# Nanobody design against a bacterial recombinase

Target, a bacterial recombinase (possibly one domain of it): MEKLDKIFSEYVRIRDADANGYVHCYCCGYPIHWTNAQAMHFMNRRHLGTRFNEENVNAGCPPCNMYQNGNLEAYEAHLIREYGDSIIEKLTMLKTTVTKFAPYEIEEMTKHYKMEVKRLKKEKGL

Starting nanobody, numbered sequentially along the chain: QVQLVESGGGLVQAGGSLRLSCAASGISVSNYAMAWYRQDPGKQRALVARIRISGHTIYDDSVKGRFTISRDNAKNTVHLQMNSLKPEDTAVYYCNALNVVSGEDYWGQGTQVTVSS

The two are predicted to dock like this:
């Protein structure tokens, strides 16, 4: 699990970075270099049903990640703009679903995101 | 003055393909989150596809594997390649440009896509 958390965080930050390596914070839009960005979970990362959901996790700045209640409104608004009104119901359903990962599932996800990070770094010259 | 102009809509048989184009002026498409939305009569516009400034693409589940959004920064255009079209894909399609900092956006006039059975 720890290896998967690390590579998934790297994947999200690189996925959301532009060709110069800058992320526009999902909550406030402020540019920050991906190495200083954080993977922000809309539904808390303790919930395994949404922990590795790519709609639920977007890159942002440390200040917005610290303001969960205030910046959750901005996060929610941005999700709705991107995915439509149904996204909150979808993520709520996934959050409440009992989810367990077998060791082979964790290993396969880890391999997948390692390959994706390698691919994206080459594409963006990072 | 920002302007988004859609083209490429029309009538097509089920199973066919269309390529929608959005030509932008007054903005650079590389600085915006660009998207295609659809509108059915009496409903709010719904996201079909988005390409973020990062190049990351987002698709509604109903179009995954059939539609592809792309951006051409040199021509200042965005495209939606629509394959394996179904009658339920019939709608007016709109180009959207979102300023991710301000939350302000711009819309085109829309282009009609009609898929016959």
């Amino acid at each position: 699990m720890e290896k998967l958390d690390k590579i998934f965080s790297e994947y999200v930050r690189i996925r959301d970075a532009d060709a110069n390596g800058y992320v526009h914070c999902y909550c406030c839009g402020y540019p920050i270099h991906w190495t200083n960005a954080q993977a922000m979970h809309f539904m808390n990362r303790r919930h395994l049903g949404t922990r590795f959901n790519e709609e639920n996790v977007n890159a942002g700045c440390p200040p917005c990640n610290m303001y969960q209640n205030g910046n959750l409104e901005a996060y929610e608004a941005h999700l709705i703009r991107e995915y439509g009104d149904s996204i909150i119901e979808k993520l709520t359903m996934l959050k409440t679903t009992v989810t367990k990962f077998a060791p082979y599932e964790i290993e396969e996800m880890t391999k997948h995101y390692k390959m994706e990070v390698k691919r994206l770094k080459k594409e963006k010259g990072l | 003055q920002v302007q988004l102009v859609e083209s490429g809509g029309g009538l097509v048989q089920a199973g066919g393909s269309l390529r929608l184009s959005c030509a932008a002026s007054g903005i650079s498409v590389s600085n915006y989150a660009m998207a295609w939305y659809r509108q059915d009569p009496g409903k709010q516009r719904a996201l079909v596809a988005r390409i973020r400034i990062s190049g990351h693409t987002i698709y509604d589940d109903s179009v995954k594997g059939r539609f592809t959004i792309s951006r051409d920064n040199a021509k200042n255009t965005v495209h939606l390649q629509m394959n394996s079209l179904k009658p339920e894909d019939t709608a007016v399609y709109y180009c959207n440009a979102l300023n991710v900092v301000s939350g302000e956006d711009y819309w085109g006039q829309g282009t009609q896509v009609t898929v016959s059975s």

Every structure and binding outcome here is computed, and nothing has been measured.

## The CDR2 and CDR3 contacts

For binding to the target, p.Leu98Ile is predicted to be inconsequential. Leu98, in the binder's CDR3, rests against Arg81 on a target helix. Isoleucine only grazes that arginine, so this contact seems to tolerate loosening. The starting sequence remains the working design.

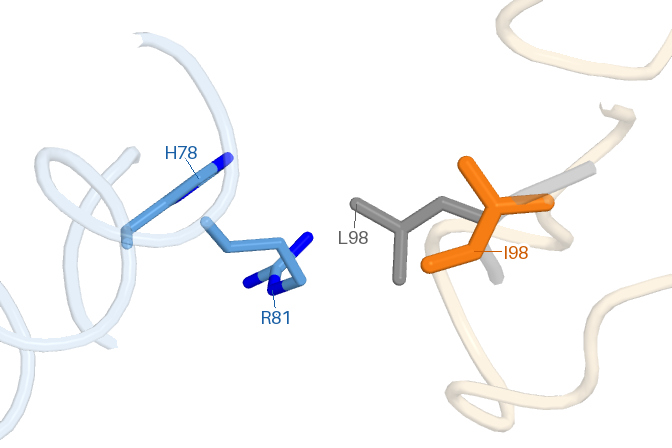
The p.Leu98Ile swap, with the old side chain in gray, the new one in orange, and target His78 and Arg81 in blue. Dashes in these pictures mark polar contacts in a single prediction; the text goes by what most predictions agree on, which may be fewer bonds.

Consider p.Arg50Tyr/p.Arg52Thr/p.Ile53Gln/p.Ile58Val, which is expected to worsen binding greatly. Before these CDR2 swaps, both arginines form salt bridges with target Glu82, while Ile53 and Ile58 lie against target His24 and Tyr83, respectively. Afterward, no reliable binding pose emerges. Losing two positive charges beside an acidic patch is a plausible cause, but the four swaps cannot be separated, and none is kept.

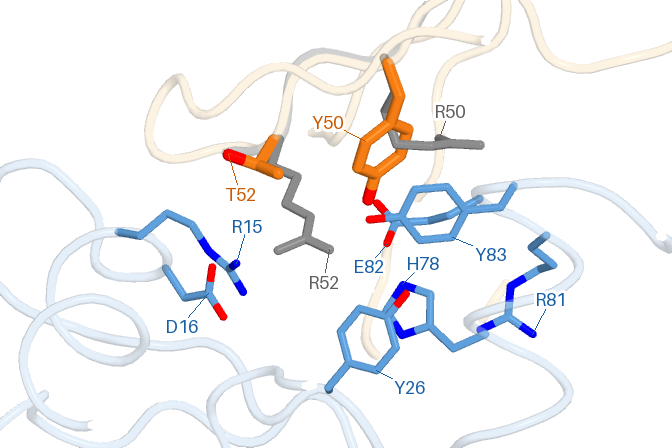
The p.Arg52Thr and p.Arg50Tyr swaps laid onto the earlier pose, near target Asp16, Arg81, Glu82 and Tyr83.

The p.Arg52Met change hurts predicted binding severely and is dropped. Binder Arg52 pairs with target Asp16 and Glu82 and hydrogen-bonds to target Asn58, despite the like charge of target Arg15 nearby. Methionine is long and flexible but has no charge to offer, and the complex can no longer be modelled with confidence.

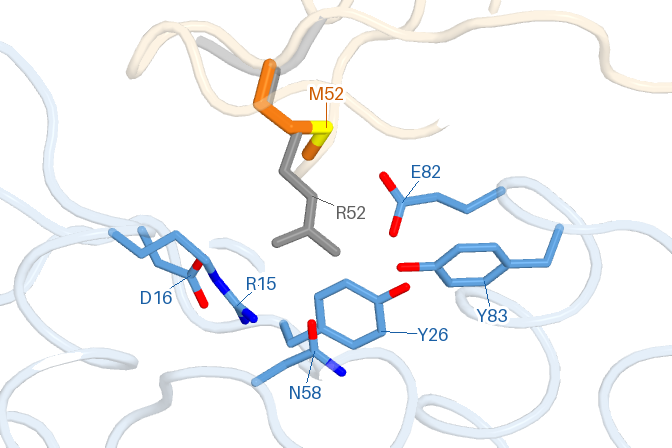
The p.Arg52Met swap laid onto the earlier pose, near target Arg15, Asp16, Asn58 and Glu82.

For the p.Leu98Glu variant, the computed verdict is beneficial. Where leucine only leans on target Arg81, glutamate forms a salt bridge with it, which probably accounts for the gain in this setting. This becomes the working design.

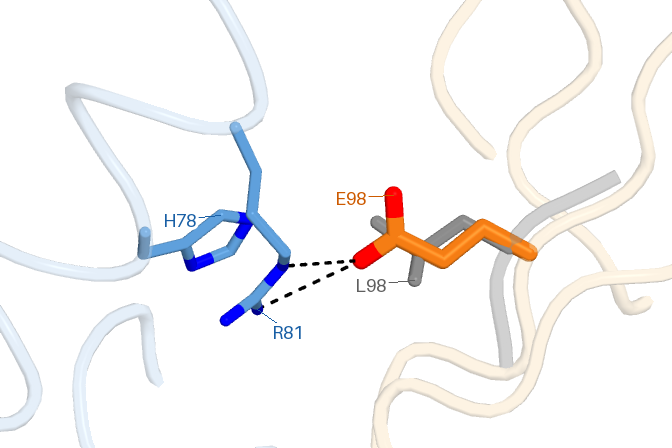
The p.Leu98Glu swap beside target His78 and Arg81.

For binding to the target, p.Ile53Phe is predicted to be harmful. The phenylalanine keeps isoleucine's contact with His24, on a target strand, and also reaches target Asp18, but binder Val101 loses touch with target Gly29. A bulky nonpolar ring may suit an aspartate neighbor poorly. Ile53 stays.

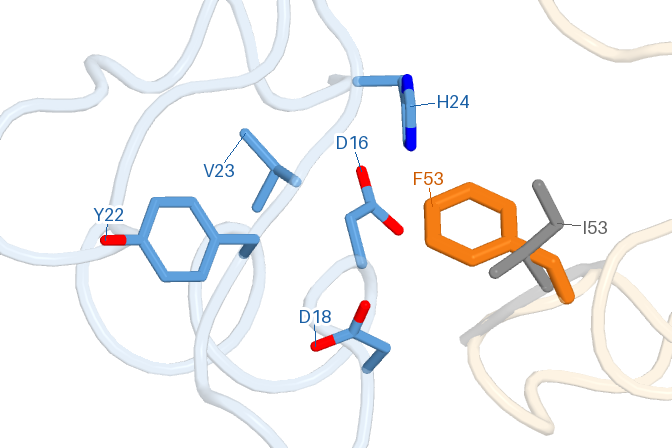
The p.Ile53Phe swap near target Asp16, Asp18 and His24.

Consider p.Arg52Tyr, which is expected to weaken binding drastically. Tyrosine can donate a hydrogen bond but cannot replace the salt bridges to target Asp16 and Glu82, and again no dependable pose is found. Together with the methionine result, this suggests that the site needs arginine's charge and reach. Arg52 is retained.

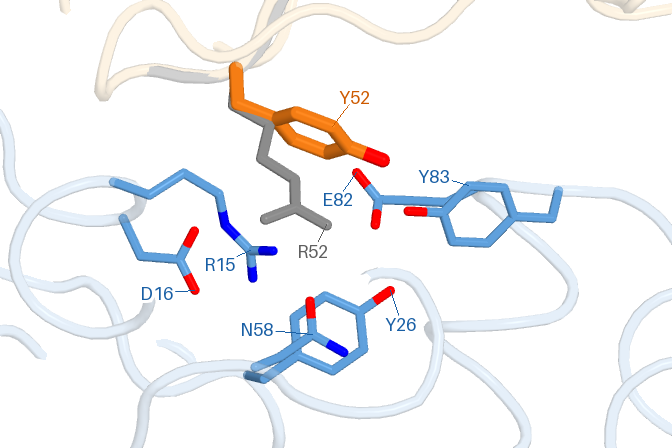
The p.Arg52Tyr swap laid onto the earlier pose, near target Asp16, Asn58 and Glu82.

## The CDR loops and their neighbors

The p.Asn31Glu/p.Ile53Arg/p.His56Tyr/p.Val100Ile change helps predicted binding and gives a new working design. Position 31, in CDR1, has no lasting target contact before or after. In CDR2, Arg53 adds a hydrogen bond to the existing contact with target His24, and Tyr56 still lies against target Arg15 while gaining a hydrogen bond to target Glu54.

In CDR3, Val100 had touched target His24, whereas Ile100 settles against target Tyr26, His78 and Glu82 and makes a backbone hydrogen bond to Arg81. Binder Arg50 moves its hydrogen bond from the backbone of target Arg81 to that of Glu82, and binder Arg52 gains one to target Tyr83. The fit looks more extensive, though no single swap can be credited.

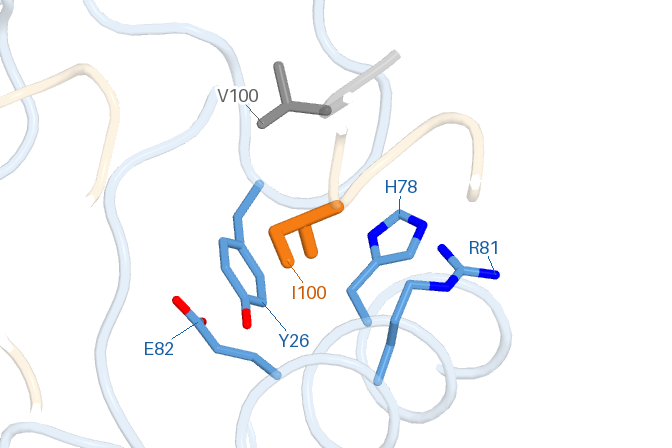
The p.Val100Ile swap, with the old binder laid onto the new pose, among target Tyr26, His78, Arg81 and Glu82.

For the p.Asn99Asp variant, the modelled verdict is detrimental. Asn99 in CDR3 only brushes target Arg81, and aspartate makes no steady contact. The effect may be indirect, since neighboring Ile100 comes away from target Tyr26 and Glu82, and binder Arg50 loses its salt bridge. The swap is discarded.

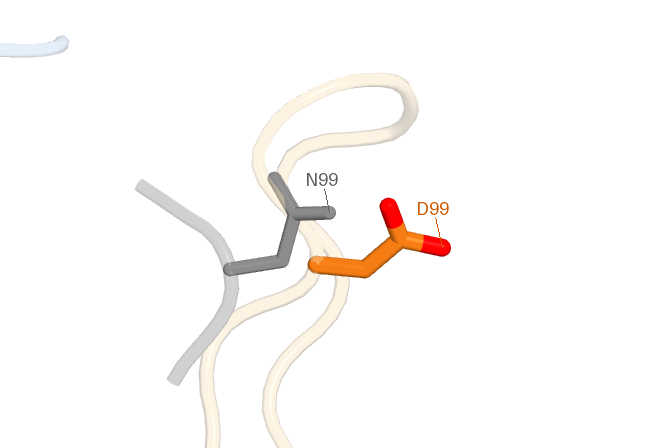
The p.Asn99Asp swap, with no target residue close enough to be drawn.

For binding to the target, p.Ile58Lys is predicted to be very harmful. Ile58 in CDR2 sits against target Glu82 and Tyr83. Lysine keeps the tyrosine contact and finds a salt bridge with target Glu55, while the bridge between binder Arg50 and target Glu82 disappears. Another positive charge near the CDR2 arginines may disturb their arrangement. Ile58 is kept.

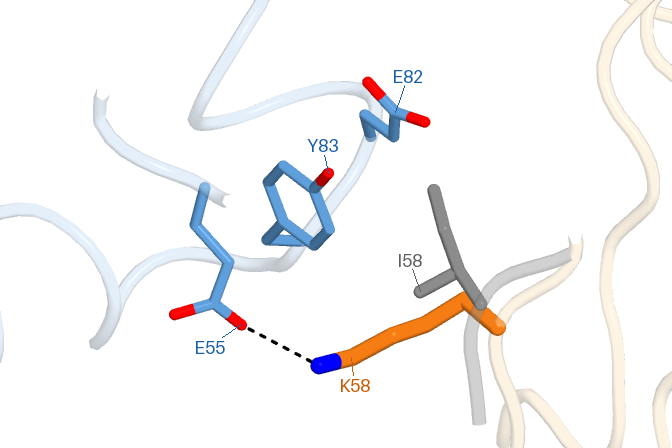
The p.Ile58Lys swap near target Glu55, Glu82 and Tyr83.

## Around target His78, Arg81 and Glu82

Consider p.Glu98Gly/p.Ile100Tyr/p.Val101Glu/p.Gly103Lys, which is expected to leave binding about the same. Gly98 gives up the salt bridge with target Arg81, and Tyr100 lies against target His78 and Arg81 but leaves Tyr26 and Glu82. Glu101 keeps valine's contact with target Gly29 but not those with His78, and Lys103 finds no stable partner. The contacts do not explain why these losses cost so little. The working design is unchanged.

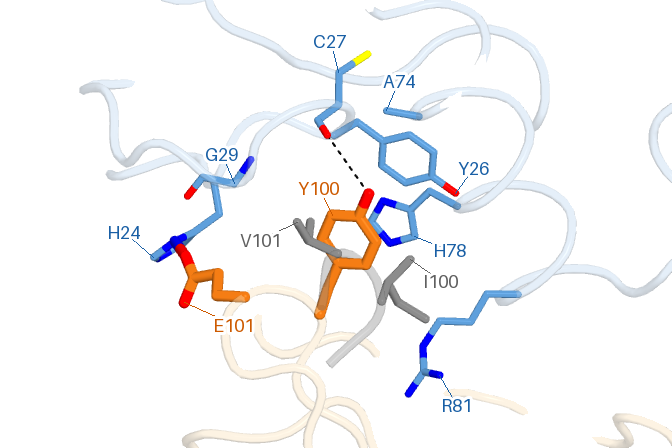
The p.Ile100Tyr and p.Val101Glu swaps near target Tyr26, Gly29, His78 and Arg81.

The p.Glu98Leu change helps predicted binding and is carried forward. Leucine restores the original residue, giving up the salt bridge but staying against target Arg81. Glutamate was preferred before the CDR3 contacts shifted, so the best choice here evidently depends on the surroundings. Leucine may now fit better along the arginine's nonpolar stem, though the contacts alone do not settle this.

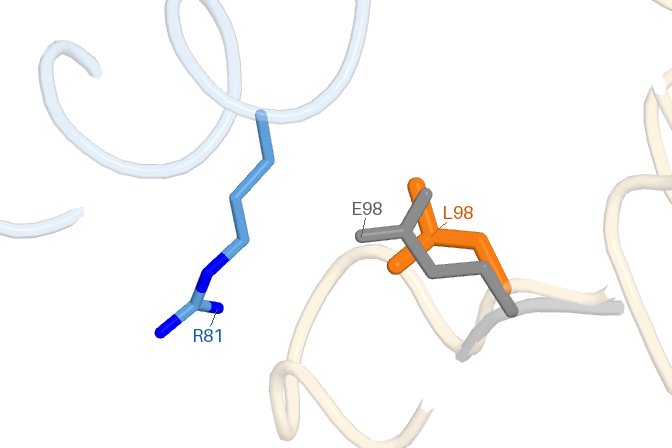
The p.Glu98Leu swap beside target Arg81.

For the p.Ser28Thr/p.Arg53Ile/p.Tyr56His/p.Ile100Val variant, the computed verdict is strongly detrimental. Position 28 in CDR1 has no steady target contact either way, and the other swaps restore starting residues. Ile53 loses the hydrogen bond to target His24 and a salt bridge that Arg53 now makes with target Asp18. His56 loses the bond to target Glu54. Val100 returns to target His24, and binder Val101 lets go of target His78. This supports Arg53, Tyr56 and Ile100 as a group, and all three stay.

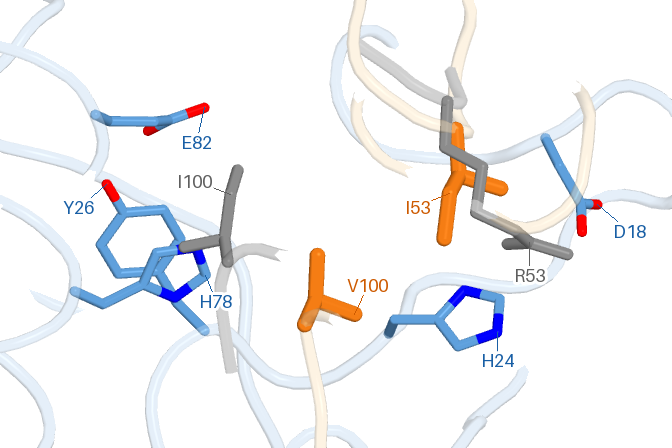
The p.Ile100Val and p.Arg53Ile swaps near target Asp18, His24, Tyr26 and His78.

For binding to the target, p.Gly103Glu is predicted to be harmful. Gly103 in CDR3 hardly reaches target Arg81, whereas glutamate forms a salt bridge with it. However, binder Val101 loses its packing on target His78 and its backbone hydrogen bonds to His78 and Arg81, while Ile100 picks up one to His78. The new charge pair may pull the loop out of place, and it is not adopted.

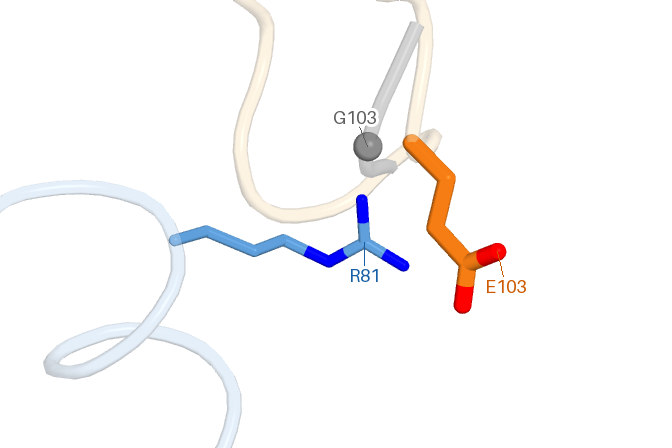
The p.Gly103Glu swap beside target Arg81.

Consider p.Ile58Ser, which is expected to have little effect on binding. Serine leaves target Glu82 and only skims Tyr83, and binder Arg50 again loses its salt bridge. Since lysine breaks the same bridge at far greater cost, its length or charge is the likelier problem there. The working design keeps isoleucine.

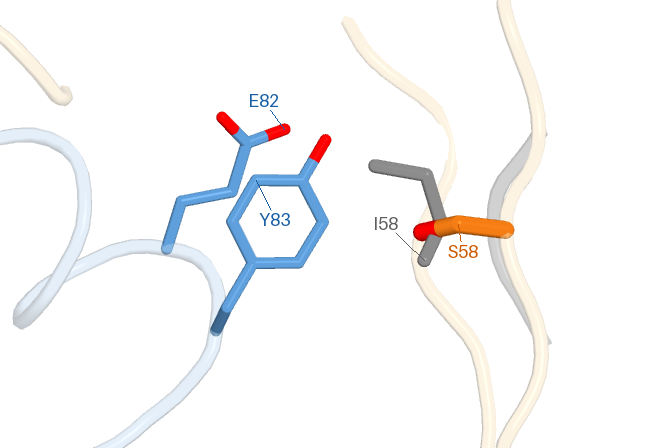
The p.Ile58Ser swap near target Glu82 and Tyr83.

The p.Leu98Gly/p.Ile100Phe/p.Val101Pro/p.Ser102Ala change hurts predicted binding badly and is set aside. Gly98 loses target Arg81, and Phe100 moves from target Tyr26 and His78 to Arg81 and Glu82. Pro101 and Ala102 turn to target His24, with the proline also touching Tyr26. Valine's backbone hydrogen bonds to target His78 and Arg81 vanish. Proline has no backbone NH and restricts loop shape, which may contribute, but its effect is not isolated.

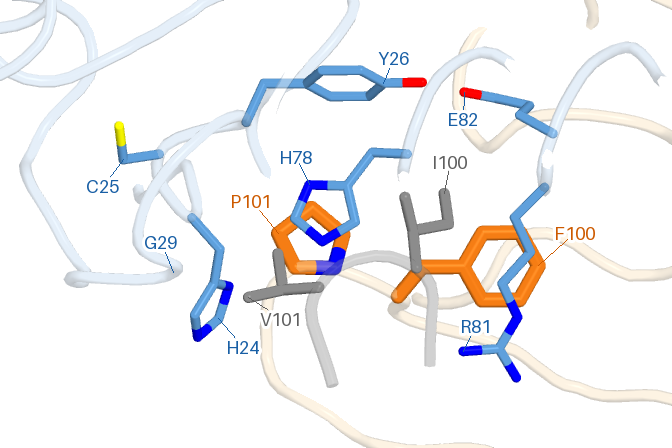
The p.Val101Pro and p.Ile100Phe swaps near target His24, Tyr26, His78, Arg81 and Glu82.

For the p.Leu98Phe variant, the modelled verdict is detrimental. Phenylalanine still lies against target Arg81, but that arginine now sits close to the like charge of binder Arg50. Binder Ile100 loses its backbone bond to target Arg81, and Val101 parts from target His78. The larger ring probably crowds this corner, so Leu98 remains.

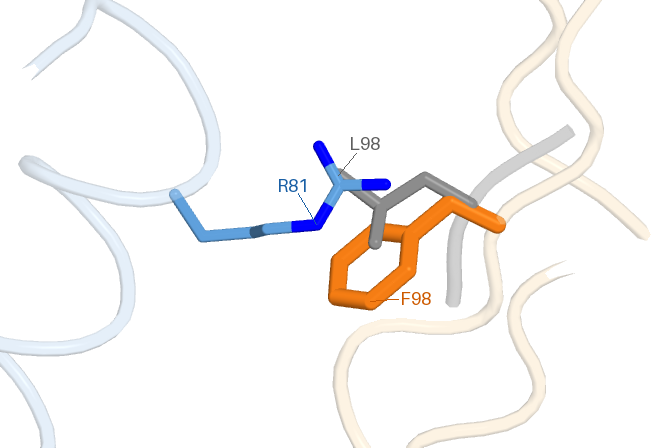
The p.Leu98Phe swap beside target Arg81.

## The resulting interface

The best design is p.Asn31Glu/p.Ile53Arg/p.His56Tyr/p.Val100Ile relative to the start, with leucine back at position 98. It is predicted to bind far better than the starting nanobody, and its interface is modelled with confidence.

Final sequence: QVQLVESGGGLVQAGGSLRLSCAASGISVSEYAMAWYRQDPGKQRALVARIRRSGYTIYDDSVKGRFTISRDNAKNTVHLQMNSLKPEDTAVYYCNALNIVSGEDYWGQGTQVTVSS

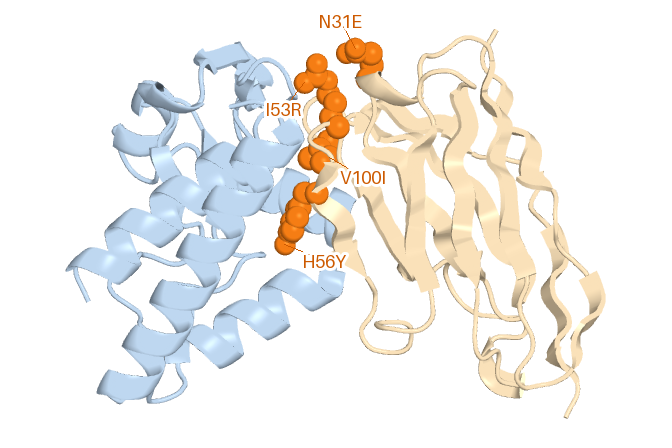
The whole final complex, with the target in pale blue, the binder in pale orange, and side chains that differ from the start as orange spheres.

In CDR2, the predictions favor positive and hydrogen-bonding side chains facing the target's acidic residues. Arg52, between target Asp16 and Glu82, is the clearest requirement. Arg50 also engages target Glu82, though its salt bridge can be lost without obvious cost. Ser54, never varied, hydrogen-bonds to target Arg15 and Lys124. Arg53 at target Asp18 and His24, and Tyr56 at target Arg15 and Glu54, are favored as a set with Ile100.

In CDR3, the predictions favor medium-sized aliphatic residues. Leu98 lies against target Arg81, Ile100 against target Tyr26 and His78, and Val101 against target Cys28, Gly29 and His78, with backbone hydrogen bonds holding the loop to the target helix.

The predictions argue against uncharged replacements at binder position 52, phenylalanine at 53 or 98, lysine at 58, and acidic residues at 99 or 103. An added salt bridge is worth judging by what happens to the contacts around it.